Side chain by side chain: a nanobody against a CheY-like receiver domain

The starting design is a nanobody modelled against a CheY-like receiver domain-containing protein from Sphingomonadales. Its long CDR3 loop runs along one of the target's strands, pairing with it backbone to backbone, while CDR2 rests on a neighbouring helix.

Target sequence: MHVLIIEDEPLIAMSIQDALEDAGATSFHIVENEADAVMSARDHRPGFITSDVQLKQGTGPAAVRTIRHELGEIPVIFVTATPERCIPCDPPGSVLAKPFANDDLGRAFREALAA

Starting nanobody: EVQLVESGGGVVQPGGSLRLSCAASGFTISDYAMYWYRQAAGIERELIASIFSGGVTRYVKSVKGRFTISRDNSENTMYLQMNSLRAEDTGLYYCAKNTYPDIYIQDRYGRFMDYWGQGTLVTVSS

Structure prediction before any mutation:
């Protein structure tokens, strides 16, 4: 499965990749801003998205909205230090607070794929 | 014109060390994520190490603790220091990059890499 990771902190992006590799994903694009997220999704449609909410340039929710509009429904986990600002998330997606345990992300990933 | 040229391969005994170089031209190496892949006989080429444009590094489990990726920006060259070499490290080693400086590709098989070197052969034998 190909996963798009929208995260502008590389060490956090690697932690997300590690957790999702353990859960069975084999391909990742890591992007740091909204415009690159959209460009990456057009180039290689992801089966799953993990996304920060705030980015240095743009936002994860805006990227997800554009991607879903162009490419159809894709499961999303929003990974954020401020999960209370994502209740409700718009566009809809699961929410995981930073910091996170790898097991928590792996479980959220499996639950999002089953729904 | 983007070019990547690997060097430093050779024959070495188990437990030995080698340092591979990837000389880059046509772009500034520090602006891009750079990657090392290896290909053993009869196996698909596989990602082994990455260095992100900001200098953060990532390794696959089989080489972590033994291999170190680095770069020298004044020489526009990336390196792979390989220590404690094992027979299973035998293979053709490639450096690679994609076109986009801000997309970091972590594809196990390198299917979306735009630029490759010709490779340098590492043989680990007793």
């Amino acid at each position: 499965m190909h996963v798009l990771i929208i995260e502008d902190e590389p060490l956090i992006a690697m932690s997300i990749q590690d957790a999702l590799e353990d859960a069975g994903a084999t391909s990742f694009h890591i992007v740091e801003n909204e415009a690159d997220a959209v460009m990456s999704a057009r180039d290689h449609r992801p089966g799953f998205i993990t996304s920060d909410v705030q980015l240095k340039q743009g936002t994860g929710p805006a990227a997800v909205r554009t991607i879903r509009h162009e490419l159809g429904e894709i499961p999303v986990i929003f990974v954020t230090a401020t999960p209370e600002r994502c209740i409700p998330c718009d566009p809809p997606g699961s929410v995981l607070a930073k910091p996170f345990a790898n097991d928590d992300l792996g479980r959220a990933f499996r639950e999002a794929l089953a729904a | 014109e983007v070019q990547l040229v690997e060097s430093g391969g050779g024959v070495v005994q188990p437990g030995g060390s080698l340092r591979l170089s990837c000389a880059a031209s046509g772009f500034t190496i520090s602006d891009y994520a750079m990657y090392w892949y290896r290909q053993a006989a009869g196996i698909e080429r596989e990602l082994i190490a990455s260095i992100f444009s900001g200098g953060v590094t990532r390794y696959v489990k089989s080489v972590k603790g033994r291999f170190t990726i680095s770069r020298d920006n004044s020489e526009n060259t990336m390196y792979l220091q390989m220590n404690s070499l094992r027979a299973e490290d035998t293979g053709l080693y490639y450096c690679a990059k994609n076109t986009y400086p801000d997309i970091y590709i972590q594809d196990r098989y390198g299917r979306f890499m735009d630029y490759w070197g010709q490779g340098t052969l590492v043989t680990v034998s007793s």

Residues are numbered sequentially along each chain, without an antibody numbering scheme. The target strand runs from Ser27 to Val31, and the helix under CDR2 presents Pro10, Met14, Gln17, Asp18 and Glu21. CDR3 also reaches a second target helix around Met39 and the loop residue His44 beyond it.

Every structure and binding outcome here comes from calculation, with no experiment behind it. Each candidate adds one mutation to the current lead, which at first is the starting design.

The first candidate is Q106L. In CDR3, Gln106 lies against the target's Gln17 and Phe28 and shares a backbone hydrogen bond with Phe28. Computed binding goes down sharply. The variant has no reliable placement on the target, so its contacts cannot be read. Leucine could make the same backbone bond, which suggests that glutamine's side chain matters too.

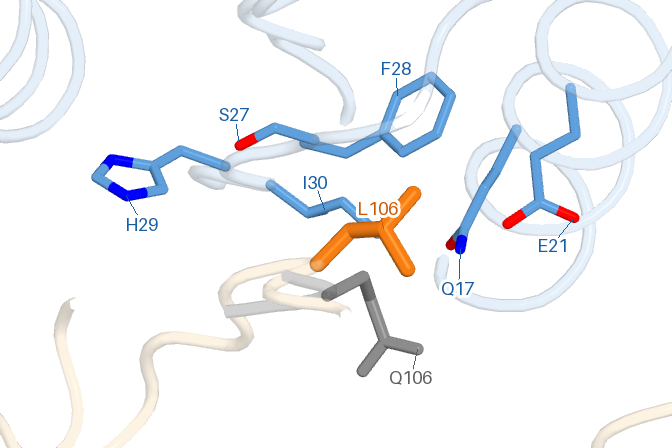
Q106L overlaid on the earlier pose, with the old side chain gray, the new one orange, and target residues including Gln17 and Phe28 blue. The close-ups each come from a single predicted structure, whose polar contacts are dashed; the text follows the consensus of the predictions, so the two can differ.

R111H changes a CDR3 arginine that only grazes the target's Ser27. It scores far below the current lead, and its position on the target becomes uncertain. So slight a contact does not explain so large a loss.

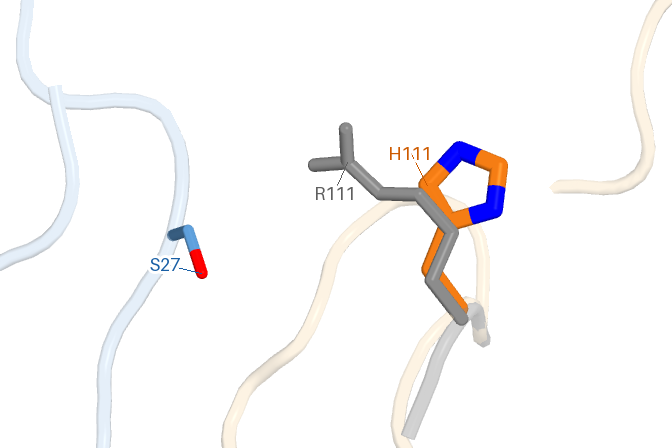
R111H beside the target's Ser27.

Over in CDR2, F52I replaces a phenylalanine that rests on Pro10 and Met14 of the target helix. The calculation strongly disfavors it and settles on no clear complex. Isoleucine is still hydrophobic, but its short, branched shape probably cannot cover this patch as a flat ring does.

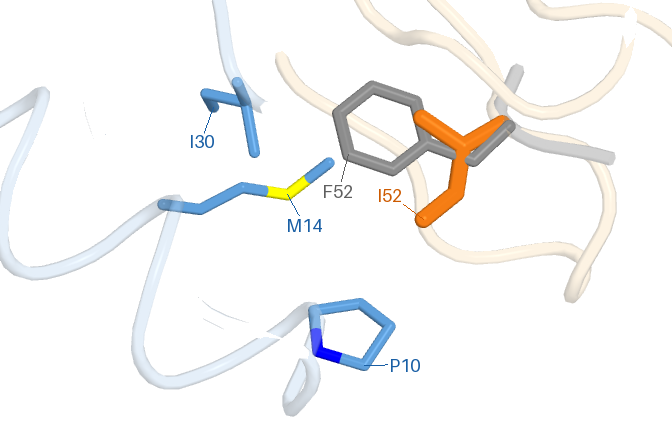
F52I with the target's Pro10, Met14 and Ile30.

Q106E returns to the glutamine lying against the target's Gln17 and Phe28, keeping its shape while adding a negative charge. This candidate scores far lower, with no dependable binding geometry. The target's nearby Glu21 may repel it. Taken with the leucine result, this suggests that the position prefers a polar but neutral side chain.

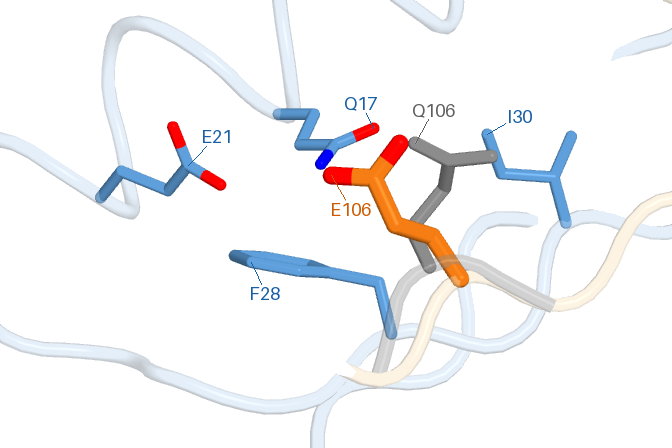
Q106E overlaid on the earlier pose, near the target's Gln17, Glu21, Phe28 and Ile30.

Next is R58Q in CDR2. Arg58 stretches across the target's Met14 and Gln17 and forms salt bridges with Asp18 and Glu21. Computed binding drops steeply, and the nanobody can no longer be placed with confidence. Glutamine is shorter and uncharged, so the likely cost is the lost attraction to this acidic stretch of helix.

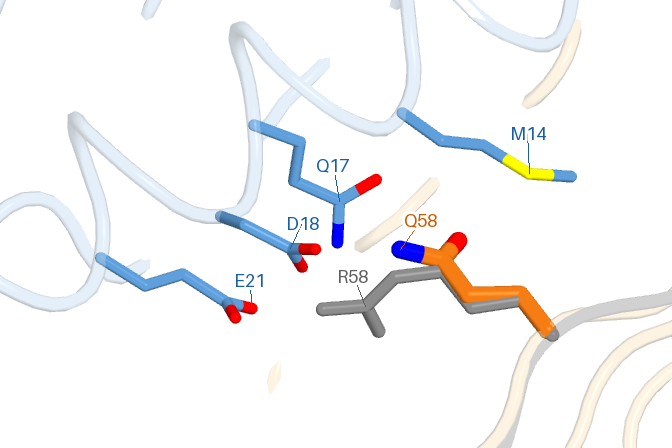
R58Q facing the target's Met14, Gln17, Asp18 and Glu21.

V56R alters the CDR2 valine that shares the target's Pro10 and Met14 with the nanobody's Phe52. It scores below the current lead and yields no trustworthy pose. A long, charged side chain is presumably a poor match for this nonpolar surface.

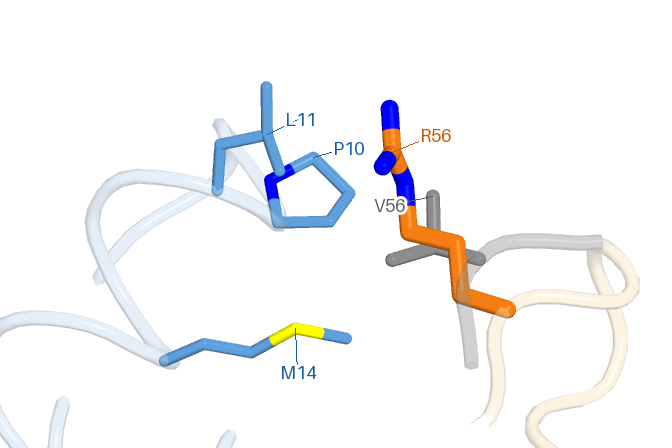
V56R near the target's Pro10, Leu11 and Met14.

R108S shortens a CDR3 arginine that makes only glancing contact with the target's Thr26. It is heavily disfavored by the calculation, which leaves the binding mode unresolved. The contacts offer no clear reason, though the arginine might contribute through its charge or the shape of the loop.

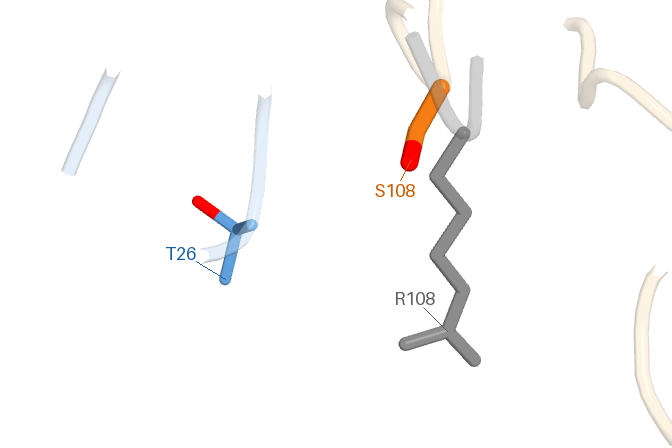
R108S next to the target's Thr26.

F52W puts tryptophan in place of the CDR2 phenylalanine on the target's Pro10 and Met14. Computed binding goes up, and this candidate becomes the current lead. Trp52 keeps those contacts and also reaches Ile30 on the target strand. Alongside the isoleucine result, this suggests that a broad aromatic face suits the site, with the larger ring bridging helix and strand.

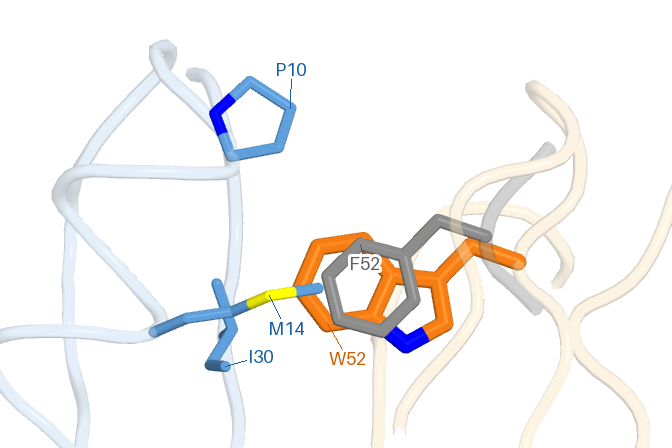
F52W with the target's Pro10, Met14 and Ile30.

With Trp52 carried forward, R108P changes an arginine whose backbone now hydrogen bonds to the backbone of the target's Thr26. The candidate scores far below the current lead and has no convincing docked position. Proline lacks a backbone NH and restricts the chain, which could disturb the pairing. Serine also fares badly here, however, so losing arginine may itself be the problem.

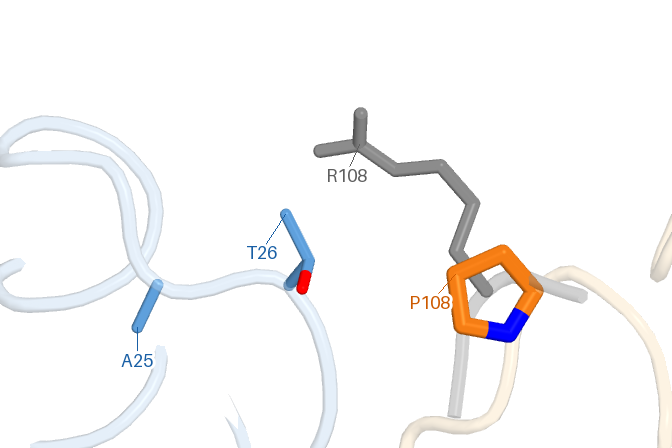
R108P beside the target's Ala25 and Thr26.

One position back, D107S replaces an aspartate that sits against the target's Ser27 and hydrogen bonds to it. Computed binding falls a long way, and no well-defined complex emerges. Serine can also form hydrogen bonds, so aspartate's charge or reach may be what counts.

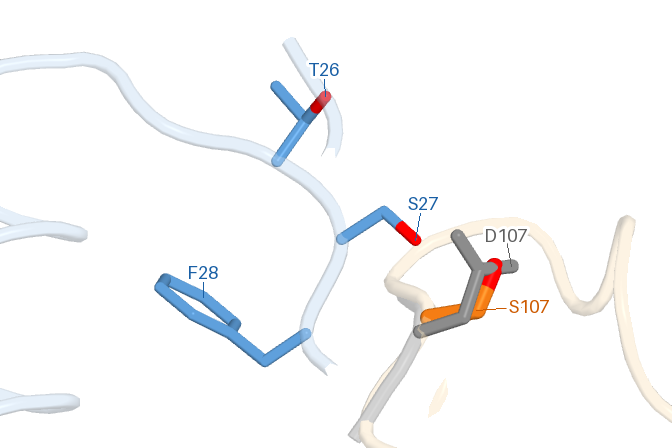
D107S with the target's Thr26, Ser27 and Phe28.

D107N turns the same aspartate, the partner of the target's Ser27, into its neutral amide. The calculation strongly disfavors it, again without a reliable pose. Asparagine has almost the same size and reach, which points toward the negative charge as the important feature.

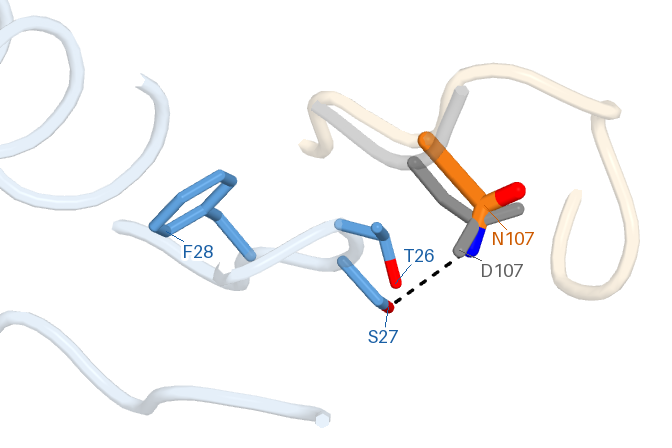
D107N with the target's Thr26, Ser27 and Phe28.

R111N revisits Arg111, which in the current lead brushes the target's Thr26 and Ser27. It scores much lower, and where it would sit is unclear. Neither histidine nor asparagine stands in for arginine, so length or positive charge may matter in a way these light contacts do not reveal.

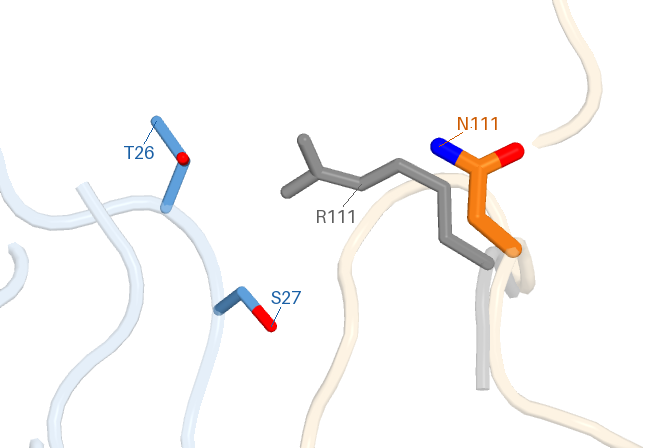
R111N near the target's Thr26 and Ser27.

D107T places a branched, hydroxyl-bearing side chain where Asp107 bonds to the target's Ser27. Computed binding goes down by a wide margin, and the placement is too uncertain to interpret. Like serine and asparagine, threonine is polar but neutral, consistent with a need for charge here.

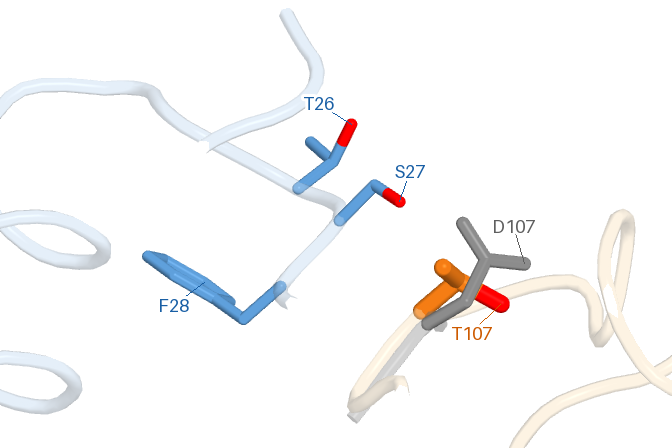
D107T overlaid on the earlier pose, beside the target's Thr26, Ser27 and Phe28.

Y109N changes a CDR3 tyrosine that has no consistent contact with the target. The calculation favors it, and it joins F52W in the current lead. Asn109 makes no lasting contact either, but the nanobody's Asp107 gains a hydrogen bond to the backbone of the target's Phe28. The benefit is probably indirect, perhaps through how the loop settles against the strand.

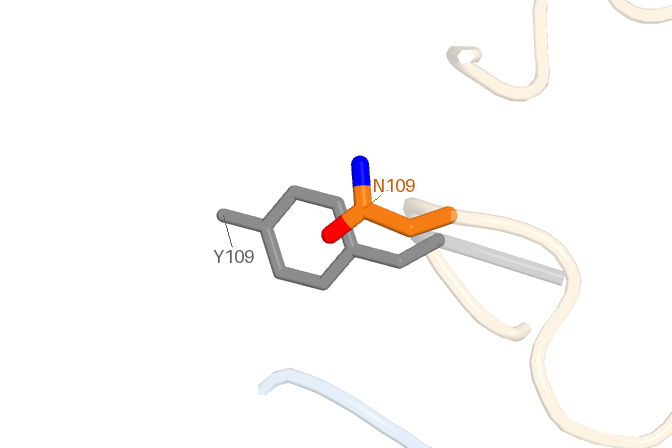
Y109N, with no target residue close enough to be drawn.

Earlier in CDR3, D102N replaces an aspartate that lies close to the target's Asp36, another negative side chain. This candidate scores far above the current lead and takes its place. Asn102 only skims the target's Ile30, Val31 and Asp36, so relief of charge repulsion is the likeliest explanation. Contacts shift elsewhere too. The nanobody's Arg58 and Arg111 gain hydrogen bonds to the target's Gln17 and Ser27, respectively, while its Asp107 and Arg108 lose their bonds to the target backbone at Phe28 and Thr26.

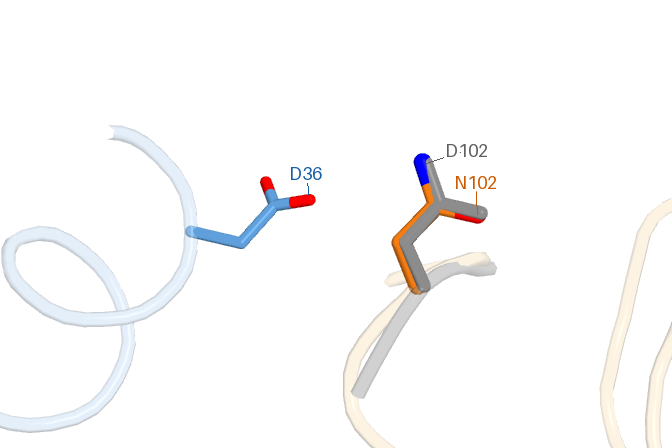
D102N beside the target's Asp36.

F112Y adds a hydroxyl to a CDR3 phenylalanine that now nestles among the target's His2, His29 and His44. Computed binding goes down. Of these histidines, Tyr112 keeps only His44. In addition, the nanobody's Arg58 comes away from the target's Met14, and its Arg111 loses the hydrogen bond to Ser27. The hydroxyl may be hard to accommodate, nudging the ring out of place.

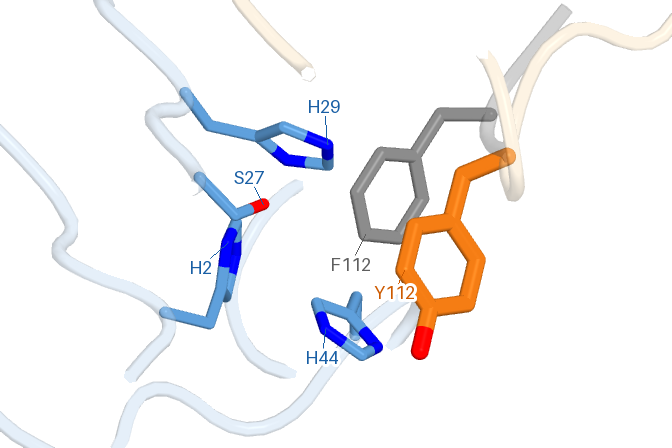
F112Y among the target's His2, Ser27, His29 and His44.

D107T comes up again, now alongside Asn102 and Asn109, with Asp107 still hydrogen bonded to the target's Ser27. It scores far below the current lead. This time the contacts can be read: Thr107 keeps the hydrogen bond and presses against Ser27, but the nanobody's Arg111 loses its own bond to that serine, and its Phe112 loses the target's His29. A bond to Ser27 is apparently not enough. Aspartate's charge may help organize the loop, possibly by positioning Arg111.

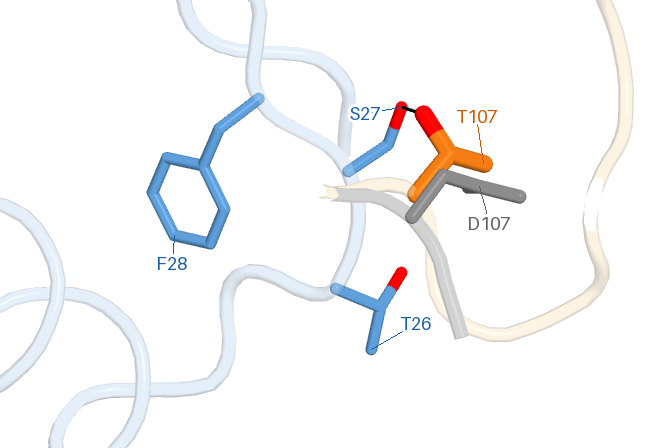
D107T with the target's Thr26, Ser27 and Phe28.

The best design of the series carries F52W, Y109N and D102N. It scores far above the starting nanobody, and its interface is predicted with confidence.

Final nanobody: EVQLVESGGGVVQPGGSLRLSCAASGFTISDYAMYWYRQAAGIERELIASIWSGGVTRYVKSVKGRFTISRDNSENTMYLQMNSLRAEDTGLYYCAKNTYPNIYIQDRNGRFMDYWGQGTLVTVSS

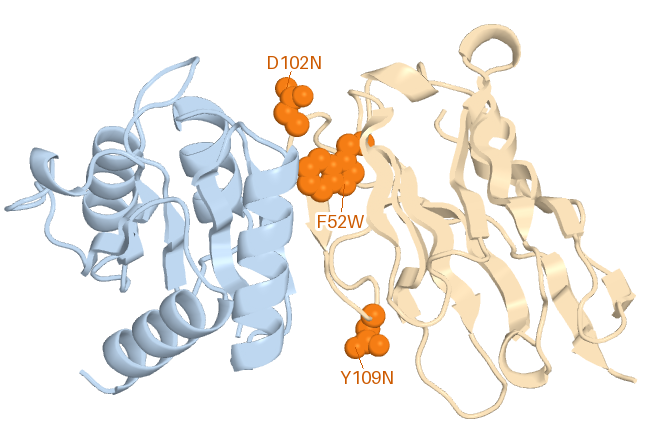
The whole final complex, with the target pale blue, the nanobody pale orange, and the side chains that differ from the start as orange spheres.

Against this target, the predictions favor a CDR2 that matches both the nonpolar and the acidic parts of the helix. That means a large aromatic at position 52 spanning the target's Pro10, Met14 and Ile30, a compact hydrophobic residue at 56, and arginine at 58 to pair with Asp18 and Glu21.

Along the strand, they favor a CDR3 in which Tyr104 and Gln106 pair through their backbones with the target's Ile30 and Phe28. Position 106 does best with its neutral amide, 107 with aspartate, and 112 with phenylalanine against the target's histidines. The nanobody's Tyr100, Ile103 and Ile105 supply further packing across the target's His29, Val31, Met39 and Ser40, though no candidate varies them. Asparagine is preferred to tyrosine at 109, away from any steady contact.

The predictions argue against a negative charge at 102 or 106, both near acidic target residues, and against a long, charged residue at 56 or an added hydroxyl at 112. They also discourage neutralizing Arg58 or Asp107, and they favor keeping Arg108 and Arg111, however modest the contacts of these two arginines appear.